# Substitutions in a minibinder against the chaperone Skp

Target, the chaperone protein Skp from Rahnella: MHSVINRRITKTLALVILAGGLLSGCDSKTVGDKEVKFVNIEQVVNESGLAAQQKTHLEAVYKSLQGTAKQAEEIYKTMTPEKAAQVRQADTKALNAQWQVQMQAARQVVADQIKKSAEQYRVAHKIGAILPVQTTVSYAKDLDISTELAAQLKTEKVTFGELPKLTPKMAPQPAAKTPEAKK

Starting design, a 66-residue minibinder: QSNKPVSEMTFEEFLERIKEQLESGEATSGPEAFIRVFLGGKAEPVSEEDAETIRKESAFYVDLSQ

Computed backbone of the complex, before any changes:
């Protein structure tokens, strides 16, 4: 007998909860905080002008390394041909290593700028996540924010690191005195 | 020989040479994939053997931290 009364009360409470839930159900549009957007990073880097800025910086790096290579050729003149060949081989490795370090550093600066700008965009537009298209099987084109992110990045200036500094181990020597006789 | 000194390379020739030496497979992680797509290649770390050769035999002090 007592279970019938409990079931009636339970059903009545459920109806009241459902009616209150129906009023709350009108806010289904709040799902926007979980919205996912997509970005084509290659498009962003090109359309934002970041690729051009990176190229300009790496051109300055290359000119700096070219100057070092010219300085090195003057240093080799103070050595025997055999010693010069050995040192030139090591300096070639050093220039290549420095170029790789500088390329990686510049890539990191640009990547960090895009990450920062994308986070600002995500917060401002109440987006849940921004995913790269390169790792996405399928997405609706109206979820693509590449053009908008590129436009936002266009207004931002990027600062690349310092140019490479290779310091001679010895001061440049005056014209040879005795060593050329020992060749 | 076909290999110019760096002092005689154009900017384009130098970049092409570096890309040829660094060319590798695709990236293995999301952050690395981002860098690869964005920068057109993977930067190869300097081997310990090459770093030691540079330190011992180079005419220059080389800072590889940047």
């Amino acid at each position: 007998m007592h279970s019938v009364i409990n079931r009636r009360i339970t059903k009545t409470l459920a109806l009241v909860i459902l009616a209150g839930g129906l009023l709350s159900g009108c806010d289904s549009k709040t799902v926007g905080d979980k919205e996912v957007k997509f970005v084509n990073i290659e498009q962003v880097v090109n359309e934002s002008g970041l690729a051009a800025q990176q190229k300009t910086h790496l051109e300055a790096v290359y000119k700096s390394l070219q100057g070092t290579a010219k300085q090195a050729e003057e240093i080799y003149k103070t050595m025997t041909p055999e010693k010069a060949a050995q040192v030139r081989q090591a300096d070639t490795k050093a220039l290549n290593a420095q170029w790789q370090v500088q390329m990686q550093a510049a890539r990191q600066v640009v990547a960090d700028q895009i990450k920062k700008s994308a986070e600002q965009y995500r917060v401002a537009h109440k987006i849940g996540a921004i995913l790269p298209v390169q790792t996405t099987v399928s997405y609706a084109k109206d979820l693509d924010i590449s053009t908008e992110l590129a436009a936002q990045l266009k207004t931002e200036k990027v600062t690349f690191g310092e140019l490479p500094k290779l310091t001679p181990k010895m001061a440049p020597q005056p014209a040879a005195k005795t060593p050329e006789a020992k060749k | 020989q076909s290999n110019k000194p760096v002092s005689e390379m154009t900017f384009e020739e130098f970049l092409e040479r570096i890309k040829e030496q660094l060319e590798s497979g695709e990236a293995t992680s999301g952050p690395e994939a981002f860098i690869r797509v964005f920068l057109g290649g993977k930067a190869e770390p300097v081997s310990e053997e090459d770093a030691e050769t540079i330190r011992k035999e180079s005419a220059f002090y080389v800072d590889l931290s940047q």

The site combines Skp's helices with a loop running from Leu166 to Lys169. At the start, the binder's first helix lies against target Tyr62, its second against Ile41 and its third against Lys93, while its tail follows the target loop. All structures and binding effects here are computed, so they are plausible estimates and not measurements.

## Round 1: Val46 to Trp, Thr53 to Ile and Ala59 to Tyr

Binder Val46 touches target Ala97, and Thr53 touches target Lys93. Ala59, in the tail, rests against target Ile75 and hydrogen-bonds through its backbone to Asp91 and Lys169.

Computed binding goes down, so the starting design remains the running best. The variant cannot be placed reliably. Tyrosine may crowd the tail, but the three effects cannot be separated.

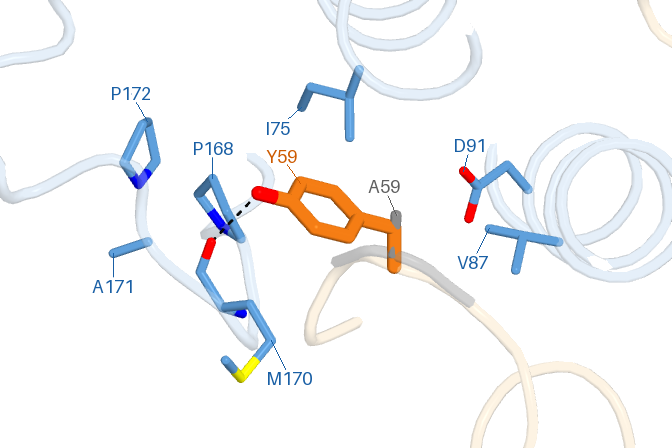
Ala59 to Tyr near target Ile75 and Asp91, with the old side chain gray, the new one orange and target residues blue. Each close-up shows one of several predicted models, with close polar atoms joined by dashes; the text follows the consensus of the predictions, so the two can differ.

## Round 2: Met9 to Leu

Met9, in the binder's opening loop, hydrogen-bonds through its backbone to target Tyr62. Predicted affinity is about the same, and Met9 stays. Leucine preserves the bond, as expected for a main-chain contact.

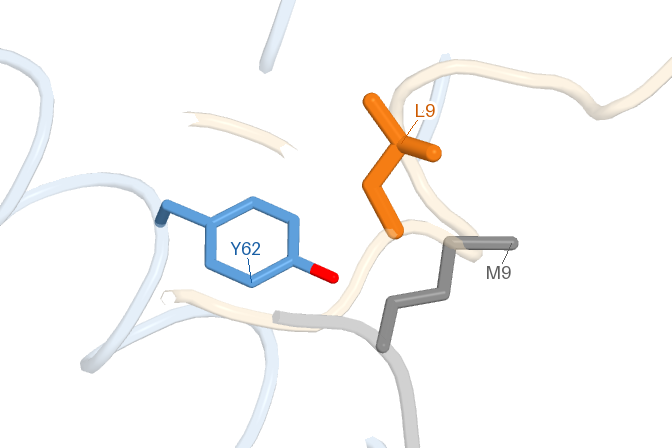
Met9 to Leu beside target Tyr62.

## Round 3: Ser7 to Ala

Ser7, in the same loop, touches target Lys70. Computed binding hardly changes, and the substitution is dropped. The variant's placement is too uncertain to explain why.

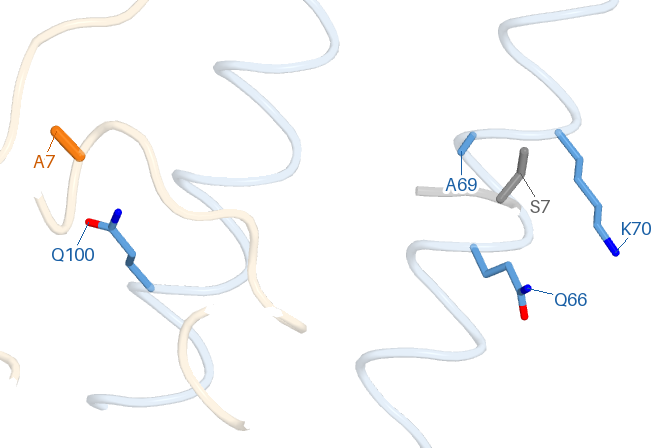
Ser7 to Ala, overlaid on the earlier pose, near target Ala69 and Lys70.

## Round 4: Val6 to Glu, Thr53 to Glu and Tyr61 to His

Binder Val6 grazes target Tyr62 and Gln66, Thr53 meets target Lys93, and Tyr61 lies along target Thr167 to Lys169.

The modelled interface is no better or worse, and none is kept. The binder shifts, with Glu6 making no steady contact. Glu53 forms a salt bridge with target Lys93 and a hydrogen bond to Gln89. His61 retains the backbone bond to target Thr167 but packs only against Lys169. Polar gains may offset lost packing.

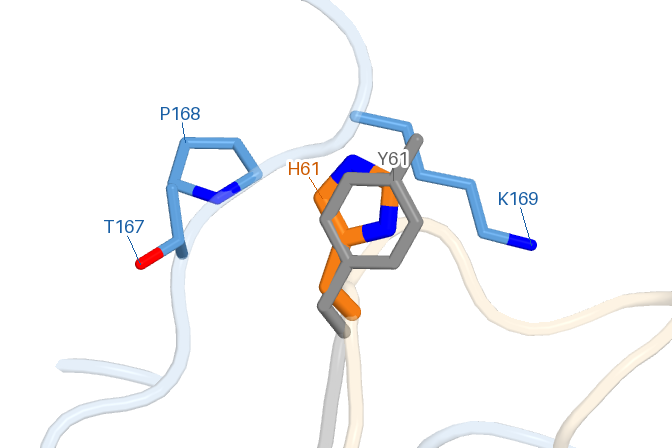
Tyr61 to His beside target Thr167, Pro168 and Lys169.

## Round 5: Phe14 to Leu

Phe14, in the first helix, sits against target Tyr62 and Trp99. Predicted affinity holds level, and Phe14 stays. No reliable pose shows whether leucine replaces those aromatic contacts.

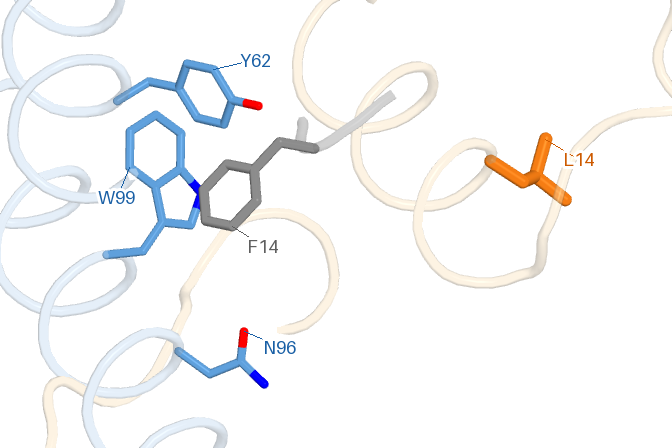
Phe14 to Leu, overlaid on the earlier pose, near target Tyr62 and Trp99.

## Round 6: Ile18 to Trp

Ile18, also in the first helix, has no consistent target contact. The variant is predicted to bind better and becomes the running best.

Trp18 has no steady contact either, but the binder moves and its Phe34 reaches target Lys55 and Leu58. The larger side chain may act indirectly, by changing how the helices sit.

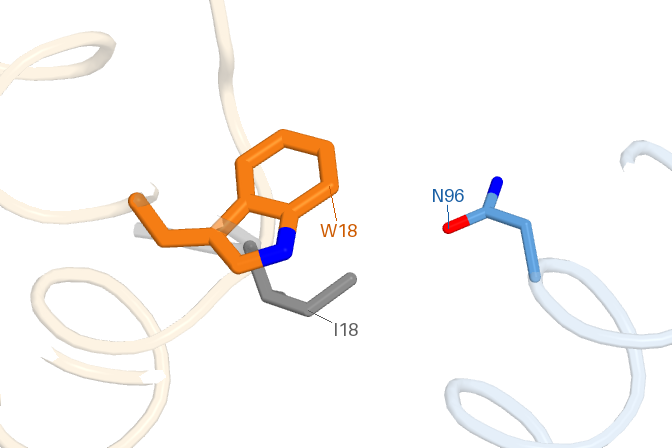
Ile18 to Trp near target Asn96, with the old binder overlaid on the new pose.

## Round 7: Glu8 to Gln

Binder Glu8 only brushes target Gln66. Computed binding is essentially unchanged, and Glu8 stays. Glutamine is equally peripheral, suggesting that this loop charge matters little.

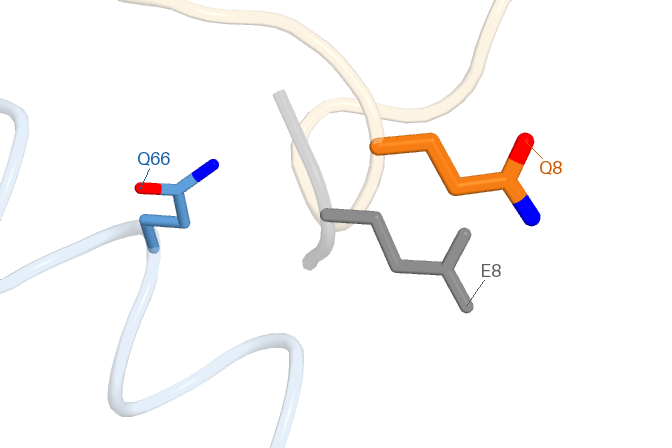
Glu8 to Gln beside target Gln66.

## Round 8: Glu57 to Leu

Glu57, in the third helix, contacts target Gln86. The substitution is predicted to weaken binding and is discarded.

Leucine merely grazes target Val87 and Ala90, and the shifted binder loses contacts with target Lys55 and Ala97. A polar side chain probably suits the neighbourhood of Gln86 better.

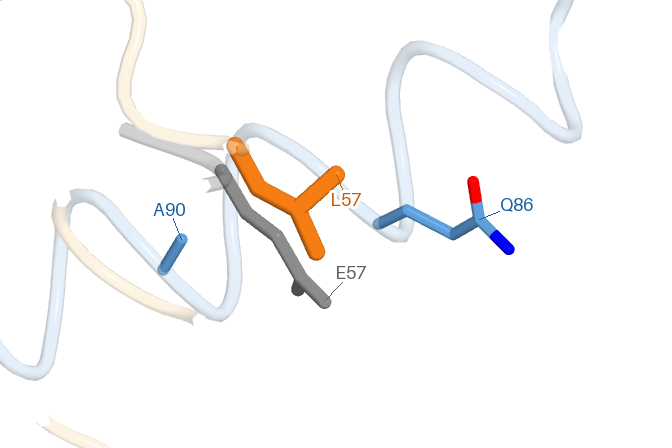
Glu57 to Leu near target Gln86 and Ala90.

## Round 9: Ser7 to Ala, with Trp18 present

Binder Ser7 now touches target Ala69. Again predicted affinity is similar, and serine stays. Alanine contacts target Ala69 and Lys70 and makes a backbone hydrogen bond to Gln66, apparently with little net benefit.

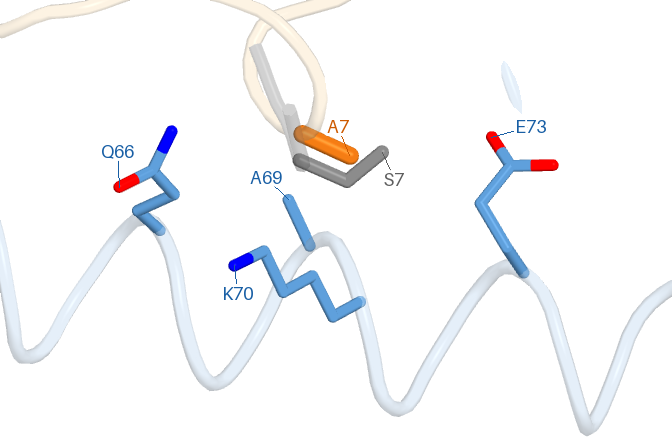
Ser7 to Ala near target Gln66, Ala69 and Lys70.

## Round 10: Ala59 to Glu

Binder Ala59 still sits against target Ile75, its backbone bonded to Asp91 and Lys169. The modelled interface deteriorates, and alanine is retained.

No dependable pose emerges. Glutamate could be repelled by target Asp91, although limited room would also fit the tyrosine variant of round 1.

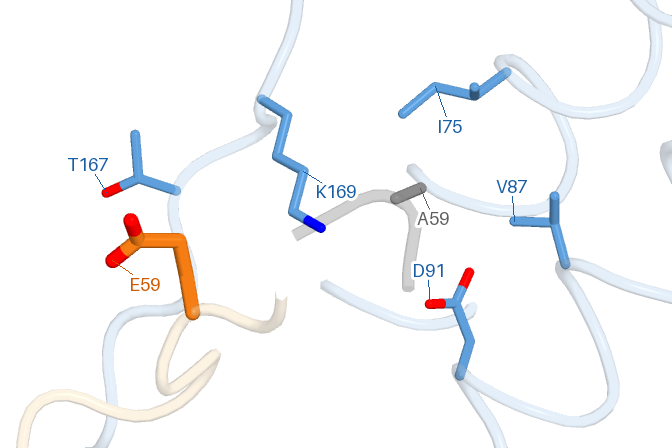
Ala59 to Glu, overlaid on the earlier pose, near target Ile75, Asp91 and Lys169.

## Round 11: Phe34 to Trp

Phe34, in the second helix, leans on target Lys55 and Leu58. Computed binding stays level, so Phe34 remains. Tryptophan keeps only the Lys55 contact, while binder Ile35 reaches target Glu42 and Asn46, perhaps compensating.

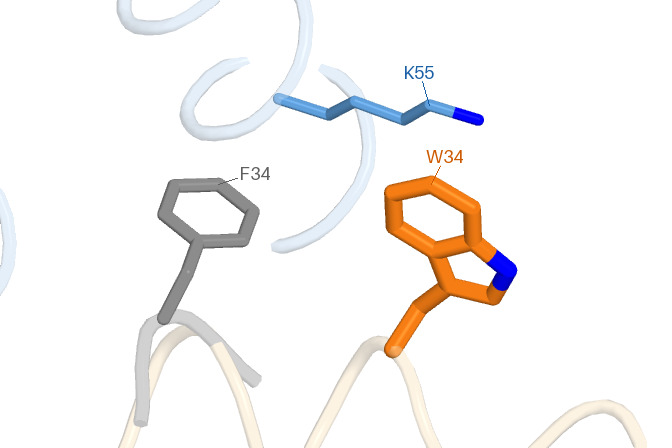
Phe34 to Trp beside target Lys55, with the old binder overlaid on the new pose.

## Round 12: Val46 to Trp

Val46, in the loop before the third helix, touches target Ala97. The variant is predicted to bind about equally well and is set aside.

Tryptophan also reaches target Val101, but the binder shifts and its Phe34 exchanges partners, so the effects may cancel. This tolerance points toward the other substitutions in round 1, though the background now differs.

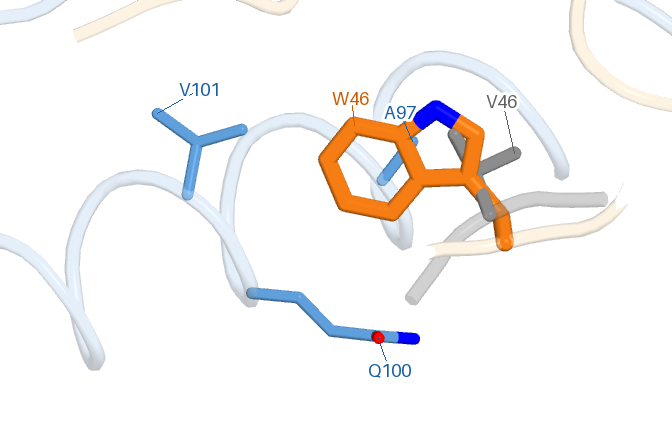
Val46 to Trp near target Ala97 and Val101.

## Round 13: Arg55 to Lys

Binder Arg55, in the third helix, hydrogen-bonds through its backbone to target Lys169. Predicted affinity is far higher, making this the running best.

Lysine keeps that bond, but the pose changes. Binder Phe11 gains target Ala69, Tyr76 and Arg88, while Phe14 leaves target Tyr62 and Trp99. The gain may come from reseating the first helix; local contacts do not explain why so conservative a substitution moves it.

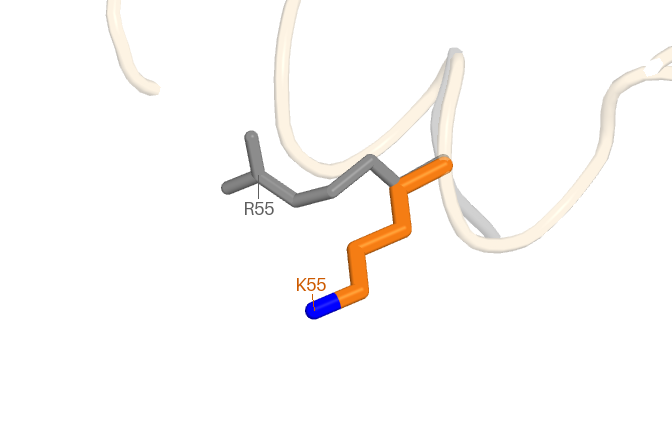
Arg55 to Lys, with no target residue close enough to draw.

## Round 14: Phe11 to Met, Gly30 to Asn and Glu57 to Asn

Binder Phe11 now contacts target Ala69, Tyr76, Arg88, Asp91, Thr92 and Leu95. Gly30, in a binder loop, has no steady partner, and Glu57 hydrogen-bonds to target Gln86.

Computed binding goes up sharply, and all three are carried forward. Met11 keeps target Ala69, Thr92 and Leu95, Asn30 still lacks a partner, and Asn57 touches target Gln86 without the hydrogen bond. Elsewhere, binder Glu23 gains a salt bridge to target Lys55, Ala27 a backbone bond to target Gln54, and Ile35 a contact with target Ile41. Flexible methionine might let the helices settle, but no single substitution can be credited.

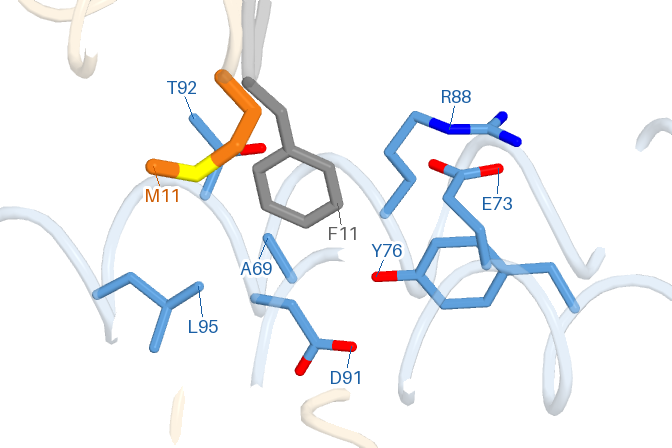
Phe11 to Met near target Ala69, Tyr76, Thr92 and Leu95.

## Round 15: Phe14 to Glu, Phe34 to Tyr and Phe38 to Ser

Binder Phe14 touches target Thr92 and Asn96. Phe34 and Phe38 cover a largely hydrophobic target patch including Ile41, Val45, Ala111 and Ile114.

The modelled interface is about as good as before, and the running best stands. Glu14 keeps only target Asn96, and Ser38 loses steady contact. Tyr34 preserves the ring's packing and hydrogen-bonds to target Gln54, while binder Arg17 bonds to target Asn96. These additions may balance the lost hydrophobic contact.

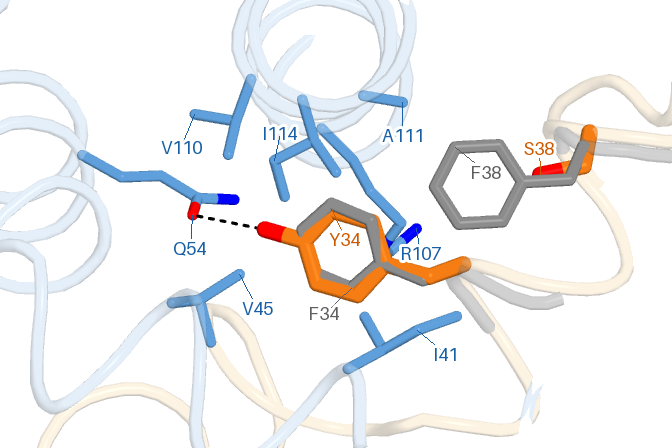
Phe34 to Tyr and Phe38 to Ser near target Ile41, Gln54, Ala111 and Ile114.

## The design with Met11, Trp18, Asn30, Lys55 and Asn57

The overall best comes from round 14. It is predicted to bind far better than the start, with a confidently modelled interface.

Its sequence: QSNKPVSEMTMEEFLERWKEQLESGEATSNPEAFIRVFLGGKAEPVSEEDAETIKKNSAFYVDLSQ

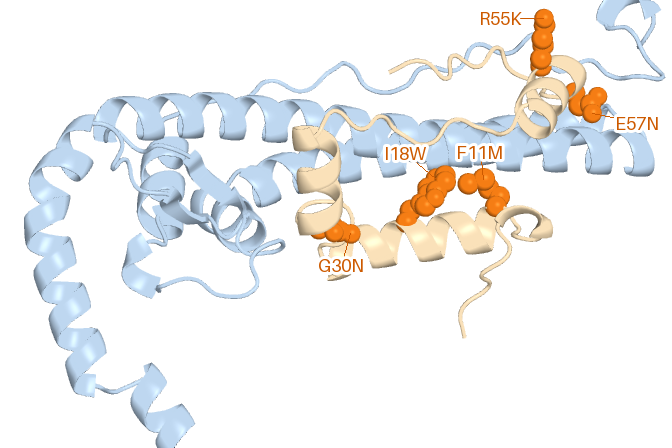
The final complex, with the target pale blue, the binder pale orange and side chains that differ from the start as orange spheres.

## What Skp wants from a binder

The predictions favor large nonpolar side chains on the first helix. Binder Met11, Leu15, Trp18 and Leu22 cover a surface including target Tyr62, Leu95 and Trp99, and Trp18 ends up hydrogen-bonded to target Asn96. On the second helix, an aromatic residue at 34 joins Ile35 and Phe38 around target Ile41, although losing Phe38 is tolerated alongside other substitutions.

Farther along, the models favor a persistent set of anchors: acidic Asp50 opposite target Lys93, Phe60 against target Ala72 and Leu166, and tail hydrogen bonds from Ser58, Ala59 and Tyr61 to target Asp91, Thr167 and Lys169. They prefer lysine to arginine at binder position 55, a polar residue at 57 and a small one at 59. They argue against leucine at 57 and against glutamate, and possibly any bulky side chain, at 59.